# Tuning a helical minibinder against an Arcobacteraceae chain G-like protein

A tyrosine on a short helix, with acidic residues on either side, was the landmark of this binding site. It belonged to the target, the NADH:quinone oxidoreductase I chain G-like protein from Arcobacteraceae.

Target sequence, possibly a single domain: MKIIENYDYILSIGTFFEDEELKNSLQKACKNGTNFTYMHPIDNFELKKIYTQFIKYEVGSEEGICVLILDTFVKNCDKTTQNFINNLDLGYISAESSAGEEEFEEAYESYKNSNFKLLIIGNDIKNHERVENIIKLLATIKKYTDFEVLFLDEDLQNKFNSFENFELEDIEDLKSFNGTLVYSLFGTDKSFLLASQTFANIAKAKDGENIEIISKNDKLKRVLKIDETLTGTIAILNVENVANEYRYKQVKIEKE

The binder had 63 residues, folded into two helices joined by a loop.

Starting binder sequence: NEEELEKVLERLEEYLKRMKERFEDFMEANPDNEIATELFRIKFKKKYKFLVRYMIRELEEEQ

Predicted starting complex, target first:
Amino acid sequence: MKIIENYDYILSIGTFFEDEELKNSLQKACKNGTNFTYMHPIDNFELKKIYTQFIKYEVGSEEGICVLILDTFVKNCDKTTQNFINNLDLGYISAESSAGEEEFEEAYESYKNSNFKLLIIGNDIKNHERVENIIKLLATIKKYTDFEVLFLDEDLQNKFNSFENFELEDIEDLKSFNGTLVYSLFGTDKSFLLASQTFANIAKAKDGENIEIISKNDKLKRVLKIDETLTGTIAILNVENVANEYRYKQVKIEKE
Amino acid sequence: NEEELEKVLERLEEYLKRMKERFEDFMEANPDNEIATELFRIKFKKKYKFLVRYMIRELEEEQ
Repeated sequence: MKIIENYDYILSIGTFFEDEELKNSLQKACKNGTNFTYMHPIDNFELKKIYTQFIKYEVGSEEGICVLILDTFVKNCDKTTQNFINNLDLGYISAESSAGEEEFEEAYESYKNSNFKLLIIGNDIKNHERVENIIKLLATIKKYTDFEVLFLDEDLQNKFNSFENFELEDIEDLKSFNGTLVYSLFGTDKSFLLASQTFANIAKAKDGENIEIISKNDKLKRVLKIDETLTGTIAILNVENVANEYRYKQVKIEKE
Repeated sequence: NEEELEKVLERLEEYLKRMKERFEDFMEANPDNEIATELFRIKFKKKYKFLVRYMIRELEEEQ
């Protein structure tokens, strides 16, 4: 297992850093001067004091984020890789991801000025429908940059470490998620849906109200609880088991 | 060159049409929700800015 504290630049994709041991190691690294670019659909209030940059991206756009990193961080690569990049509609990918050149160039400057660079890949991608191509993109990034790559999921790390002789796949249309979403995290307290005031306003529901959370295949009952540290349109849903499905779901909120 | 500019403009028009359709679908699903509507408009303006920035870069690299 790579020791996070040995790196002076960290870029993360697809983790909220809910794991206390990982978060403590990250905090220790940042206290010692590590520059940290946090990329996620959800800002994390506890990380605000330690990240040097937050890049918010759209739910489901992780493949696009990897492409944008490839475009910005790879300065020299073989002809096949360069042709792949040149044939991409980066404008579309950037627009659908809601992240772009200015943000990635800022991240690159932090990377360039550092000696030991770590790319952390969180568990959000484990059940992403495009996970295989995401791994291929990350392998290409590792090949042509100074990043070490750490997957928080051990099985994905083993697959990445064994990955050889592949062709990058064309980037298909990125899925778009609009409206109210829930993000599933492991937790034993299933009493609440933790939401921002903005989420509550859109859902037309109030703090403390009994609500139904309706997704394509499921209905859940929770109490809406305003969490002042959250912003945006993604609420946090504590569940006992986060395995076997993508962590984000588009939902409709109804009053009981 | 003029041919490349036409291709870029065509892609821009296609994206704008797609976003108009998404906005109309969103309004049908969220009637009388002024806050949701405004957030969608803000998100679209941000997405449009990213789209144009890269399209300009693409045209500059063709020079």

All structures and binding effects described here came from computation, and none was measured. Each trial modified the parent, meaning the best design up to that point.

## The middle of helix 2, the loop and helix 1

Trial 1 made the substitution K47→E in helix 2, and predicted affinity was lower. The lysine had formed a salt bridge with target E58 and hydrogen bonds to target S98 and the backbone of A95 and E96. Glutamate kept the S98 bond, but it could not donate to backbone carbonyls and put a negative charge beside target E58. Trading attraction for repulsion probably caused the drop.

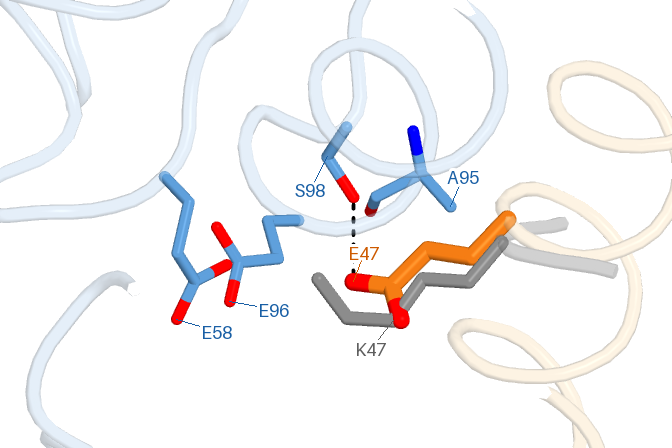
K47→E beside target E58, A95, E96 and S98, with the old side chain gray, the new one orange and target residues blue. Throughout, dashed lines are the polar contacts of just the one model drawn; the discussion ignores those that don't recur across predictions.

Trial 2 placed P31→I in the loop and reduced predicted binding. The proline had only grazed target K204, and isoleucine found no lasting partner, so direct contacts explained little. Proline restricts the backbone and may have helped hold the loop in shape.

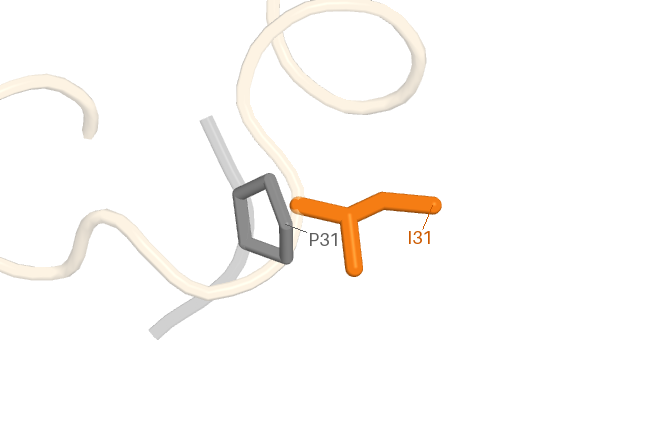
P31→I, with no target residue near enough to draw.

With R11→Q in helix 1, trial 3 gave lower predicted affinity. The arginine had paired with target D89, whereas the shorter, neutral glutamine made no stable contact. Binder R18 also lost its hydrogen bond to target Y92, the landmark tyrosine. The charge pair with D89 appeared to be worth having.

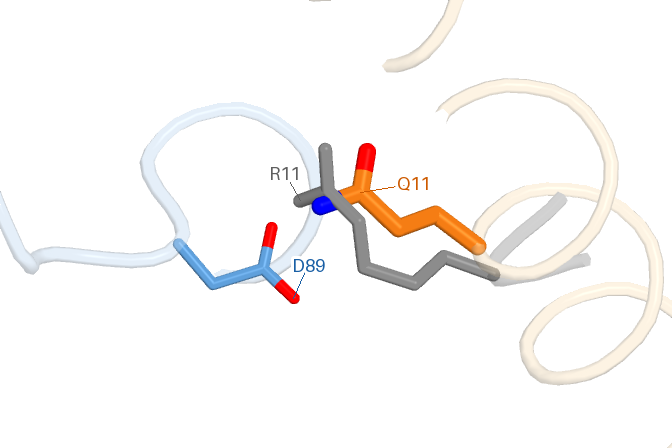
R11→Q shown with target D89.

Trial 4 tested K47→Y, and predicted binding was greatly reduced. The binder could no longer be placed reliably on the target, so there were no trustworthy new contacts to compare. A bulky neutral ring was presumably a poor replacement for a flexible cation lying between target E58 and the nearby backbone. The starting design remained the parent.

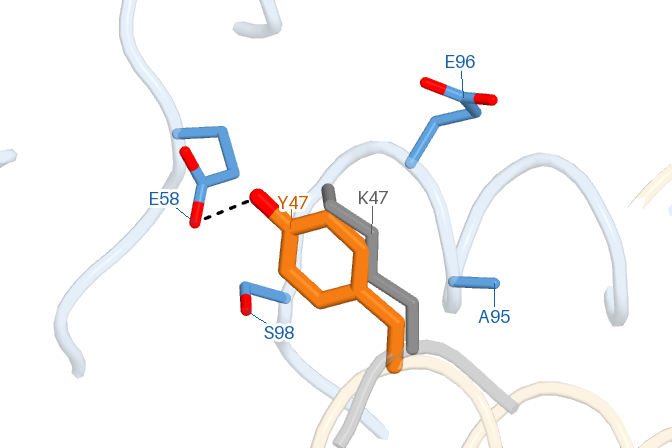
K47→Y shown with target E58, A95, E96 and S98.

## Along helix 2 and its adjoining loop

Trial 5 introduced F50→Y in helix 2, and predicted binding improved. Phenylalanine had rested against target S94, S98, A99 and G100, whose small size lets a ring approach the main chain. Tyrosine kept that packing, reached target E103, and formed hydrogen bonds to E103 and the S98 backbone. The hydroxyl seemed useful in this background, and the substitution was carried forward.

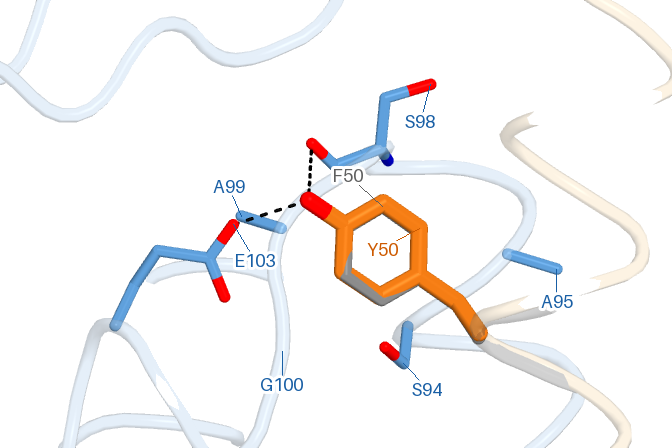
F50→Y shown with target S94, S98, A99, G100 and E103.

Trial 6 combined D32→G/I35→A/M55→H, spanning the loop and helix 2, and predicted affinity was higher. Binder D32 had made a backbone hydrogen bond to target K204, which glycine merely brushed. Binder I35 had leaned on target N201 and I202, and alanine retained the I202 contact. Methionine 55 had lacked a regular partner, while histidine lightly touched target G91.

Elsewhere, binder K43 gained a hydrogen bond to the backbone of target F177, and binder L51 settled against target A95. Smaller residues around the loop may have let helix 2 seat differently, but no single substitution could be credited. All three entered the parent.

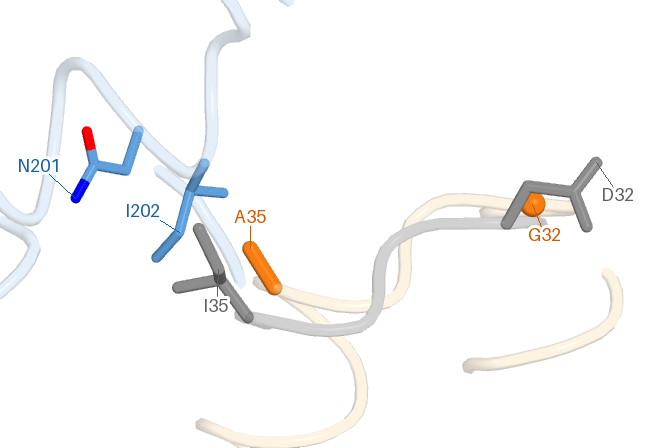
I35→A and D32→G shown with target N201 and I202.

In trial 7, the loop substitution N33→H left predicted affinity much lower. Like asparagine, histidine hydrogen-bonded to the backbone of target I202 and lay against K204, and it added packing with I202. However, binder L39 came away from target I202, and binder F26 and F40 from target N178. The larger ring may have kept its own bond at the expense of neighbouring packing. A new salt bridge between binder K49 and target E102 did not compensate.

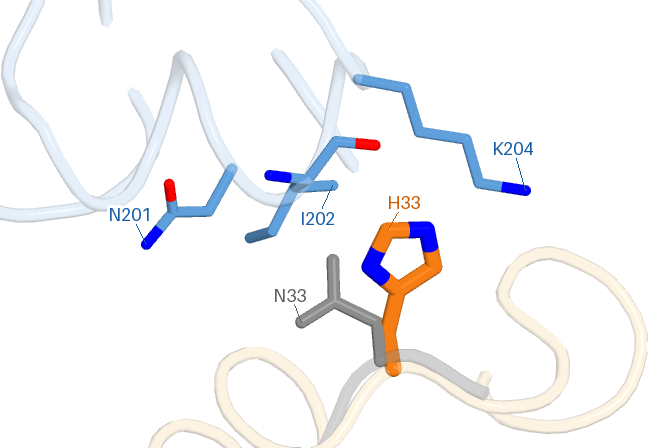
N33→H near target N201, I202 and K204, with the old binder laid onto the new pose.

Trial 8 reversed a charge near the binder's C-terminus with E58→R, which improved predicted binding. This binder glutamate, distinct from target E58, had made no persistent contact. Arginine formed a salt bridge with target E101, part of an acidic stretch that also included E102, E103 and E105. A positive charge plausibly suited that surface better, and the variant became the parent.

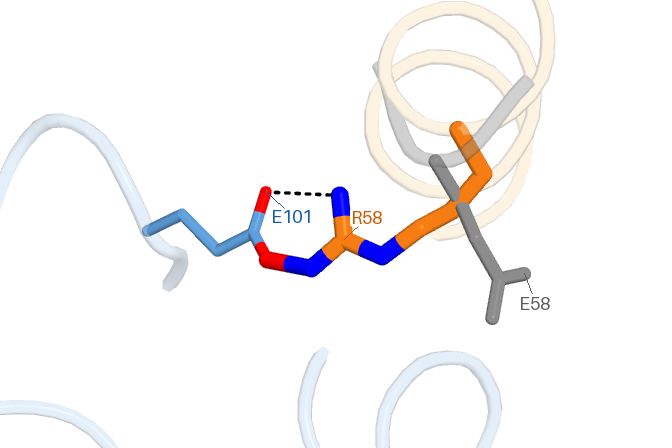
Binder E58→R shown with target E101.

Trial 9 made the reversion Y50→F, and predicted binding was essentially unchanged. The ring still lay over target S98, A99 and G100, but the hydrogen bonds to S98 and E103 disappeared. Binder R53 picked up a salt bridge with target E103, perhaps making up the difference. The hydroxyl's benefit in trial 5 therefore seemed to depend on the surrounding sequence. The parent kept Y50.

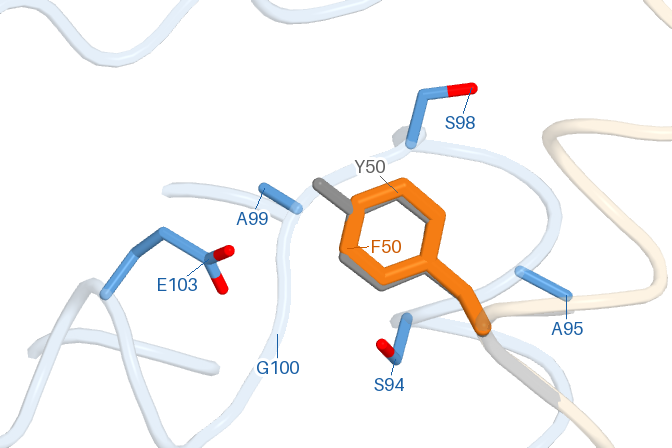
Y50→F shown with target S94, S98, A99, G100 and E103.

## The face of helix 1 and the loop

Trial 10 removed a helix 1 side chain with Y15→G, and predicted binding was sharply reduced. The tyrosine had covered target Y92, A95 and E96 and donated a hydrogen bond to E96. Glycine replaced none of this, and binder R11 exchanged its salt bridge with target D89 for other local contacts. Lost aromatic packing was the likely cause, possibly compounded by glycine's tendency to destabilize helices.

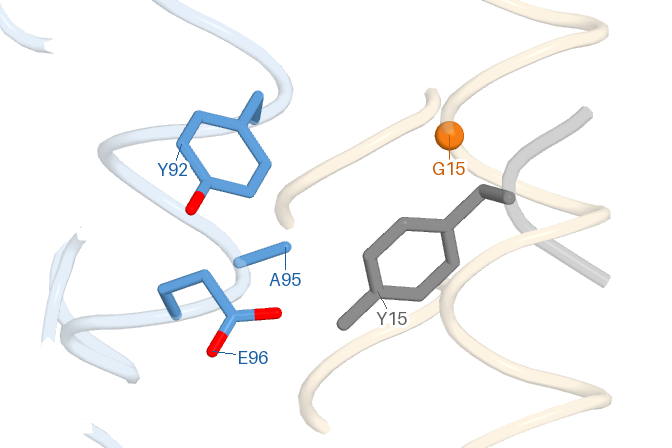
Y15→G shown with target Y92, A95 and E96.

After N33→L in trial 11, predicted affinity was far lower. Leucine is close to asparagine in size, but its side chain could not hydrogen-bond to the backbone of target I202. Binder L39, F40 and K43 also lost contacts with target T198, N178 and F177, respectively. Together with the histidine result, this suggested that the position needed both a hydrogen-bond donor and asparagine's compact shape.

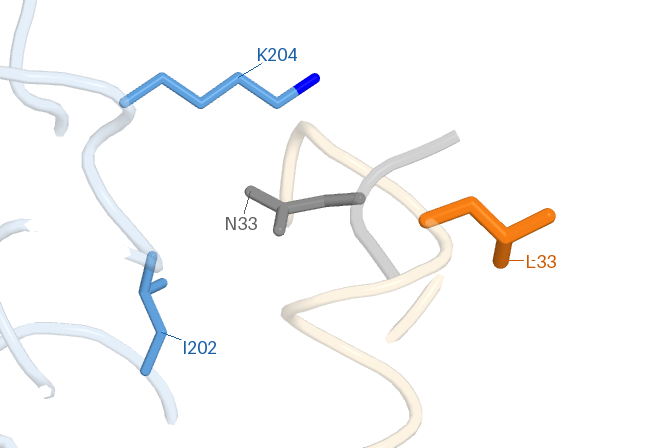
N33→L shown with target I202 and K204.

## The charged positions of helix 2

Trial 12 tried R57→Y and lowered predicted affinity. Arginine had formed salt bridges with target E101 and E105, whereas tyrosine simply rested against E101. The neighbouring binder R58 lost its bridge to E101 as well. Aromatic packing apparently could not stand in for charge pairing here.

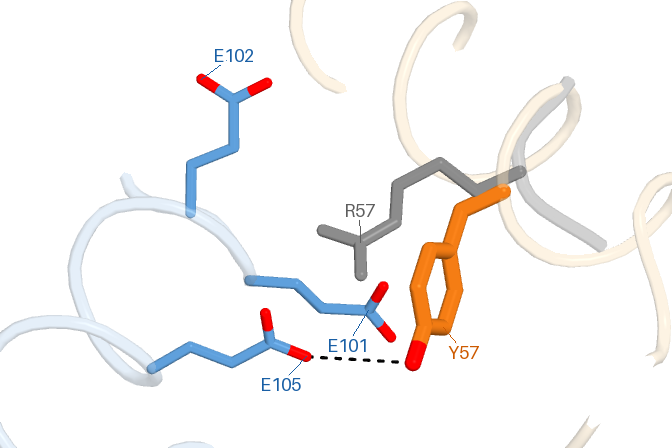
R57→Y shown with target E101, E102 and E105.

K46→R, in trial 13, left predicted binding about the same. Lysine had lain against target S98. Arginine did likewise and added hydrogen bonds to the backbone of target K56 and S98, but it also brought its charge near that of K56. These effects may have cancelled, and the substitution was not kept.

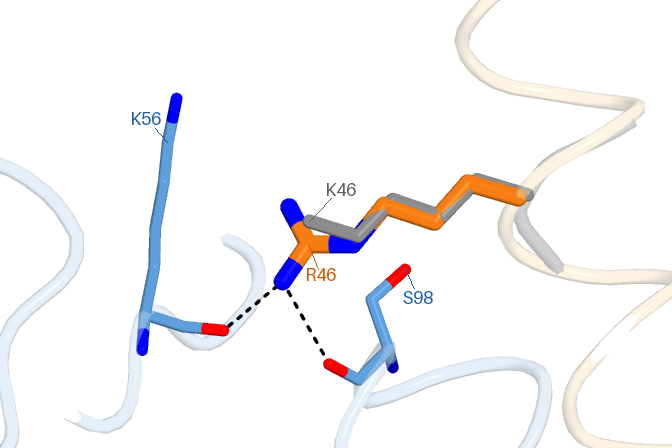
K46→R shown with target K56 and S98.

Trial 14 exchanged basic residues with R58→K, and predicted affinity hardly moved. Lysine reproduced the salt bridge to target E101, suggesting that the charge mattered more than the group carrying it. The parent retained R58.

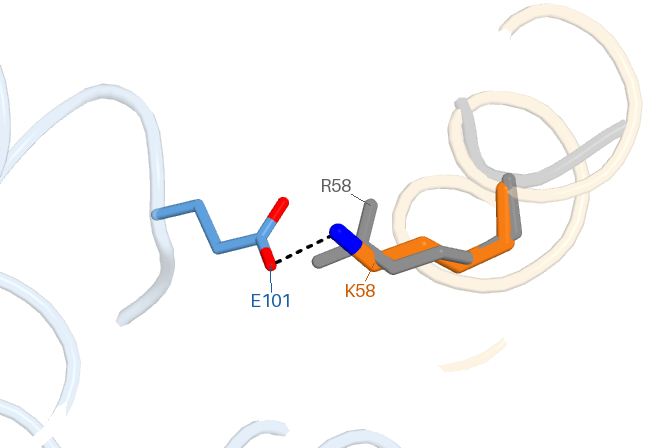
R58→K shown with target E101.

## Aromatic contacts and their neighbours on both helices

Trial 15 applied Y15→Q/R18→I/M19→H to helix 1, and predicted binding was strongly reduced. Glutamine preserved the hydrogen bond to target E96 but lost the ring's packing against Y92, A95 and E96. Isoleucine gave up the arginine's contacts with target Y92 and its salt bridge to D173. Methionine had only skimmed target E96, and histidine made no consistent contact. The loss could not be divided among the substitutions, although keeping the E96 hydrogen bond was evidently not enough.

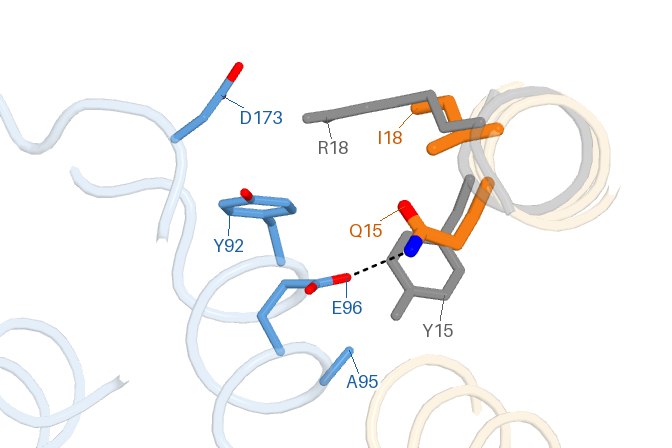
Y15→Q and R18→I shown with target Y92, A95, E96 and D173.

Trial 16 put Y54→R into helix 2, and predicted affinity came out lower. Tyrosine had packed against target L90, G91 and E101. Arginine touched the same residues and added salt bridges to target D71 and E101, so the local contacts did not explain the result. Farther away, binder K47 gained a bridge to target E58, while binder A35 left target I202 and binder K43 lost its bond to target N178. The flat ring may have positioned the helix better.

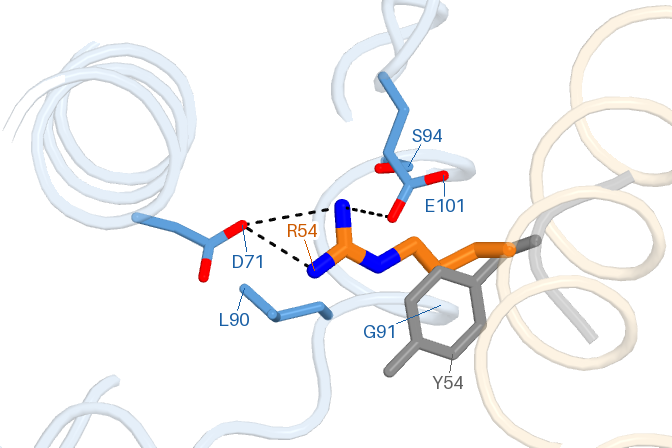
Y54→R shown with target D71, L90, G91, S94 and E101.

With E14→A in helix 1, trial 17 left predicted binding effectively unchanged. Neither side chain engaged the target steadily, which fitted a tolerant position. Binder A35 and A36 gained packing against target N201 and I202, respectively, without clear benefit, and the parent stayed as it was.

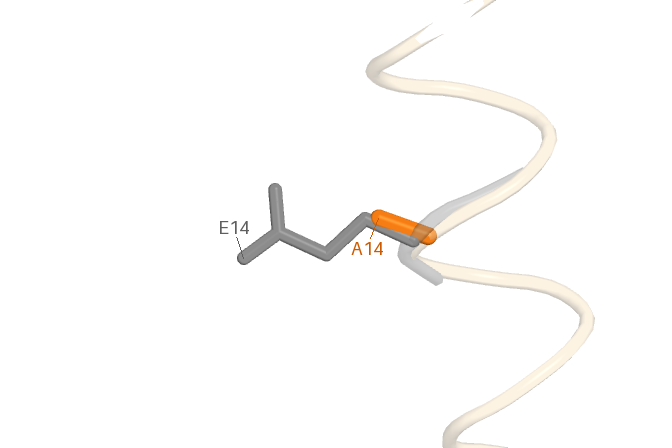
E14→A, with no target residue near enough to draw.

Trial 18 reversed a helix 2 charge with K46→E, and predicted affinity was similar to the parent's. The packing against target S98 disappeared, glutamate sat near target E58, and binder K43 lost its hydrogen bond to target N178. The contacts did not explain this tolerance, but the arginine result also suggested that position 46 contributed little. The substitution was not carried forward.

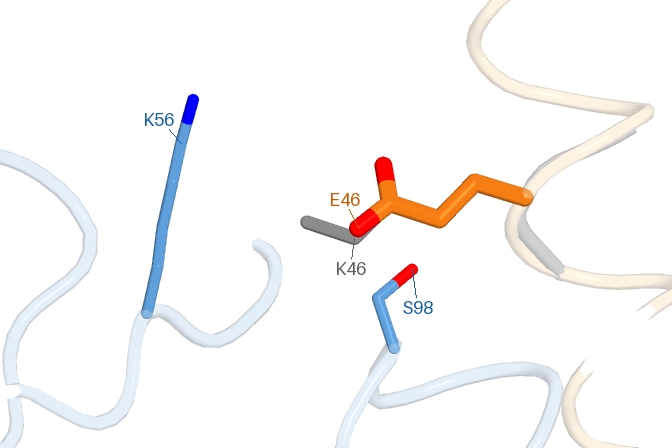
K46→E shown with target K56 and S98.

## The interface as a whole

The best design was the one made in trial 8, carrying D32→G/I35→A/F50→Y/M55→H/E58→R. Its predicted affinity was much higher than that of the starting binder, and its interface was modelled with confidence.

Final binder sequence: NEEELEKVLERLEEYLKRMKERFEDFMEANPGNEAATELFRIKFKKKYKYLVRYHIRRLEEEQ

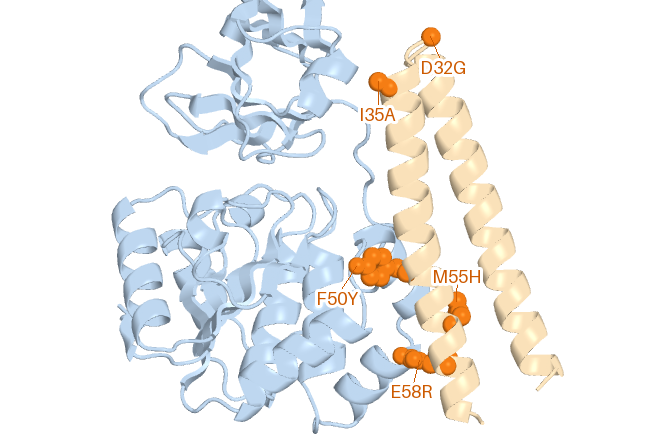
The whole final complex, with the target pale blue, the binder pale orange and side chains that differ from the start as orange spheres.

The predictions favored aromatic rings over the target surface from L90 to G100. Binder Y15 against target Y92, A95 and E96 appeared especially important. Binder position 54 preferred tyrosine to arginine, while position 50 accepted tyrosine or phenylalanine, with tyrosine ahead in one background.

Around those rings, the predictions favored positive side chains facing target acids: binder R11 at D89, K47 near E58, R57 at E101 and E105, and arginine or lysine at binder position 58 for E101. Around the binder's loop they favored P31 and especially N33, which bonded to the backbone of target I202. Binder G32, A35 and H55 were supported only as a set, and positions 14 and 46 tolerated the changes tried.

The changes to avoid, by these predictions, were stripping the ring from binder position 15, putting an acid or a bulky ring at 47, neutralizing 11 or 57, and replacing N33 with something larger or nonpolar. Even on this acidic site, added positive charge was favored only selectively: it helped where it replaced an idle glutamate, and hurt where it displaced a packed tyrosine.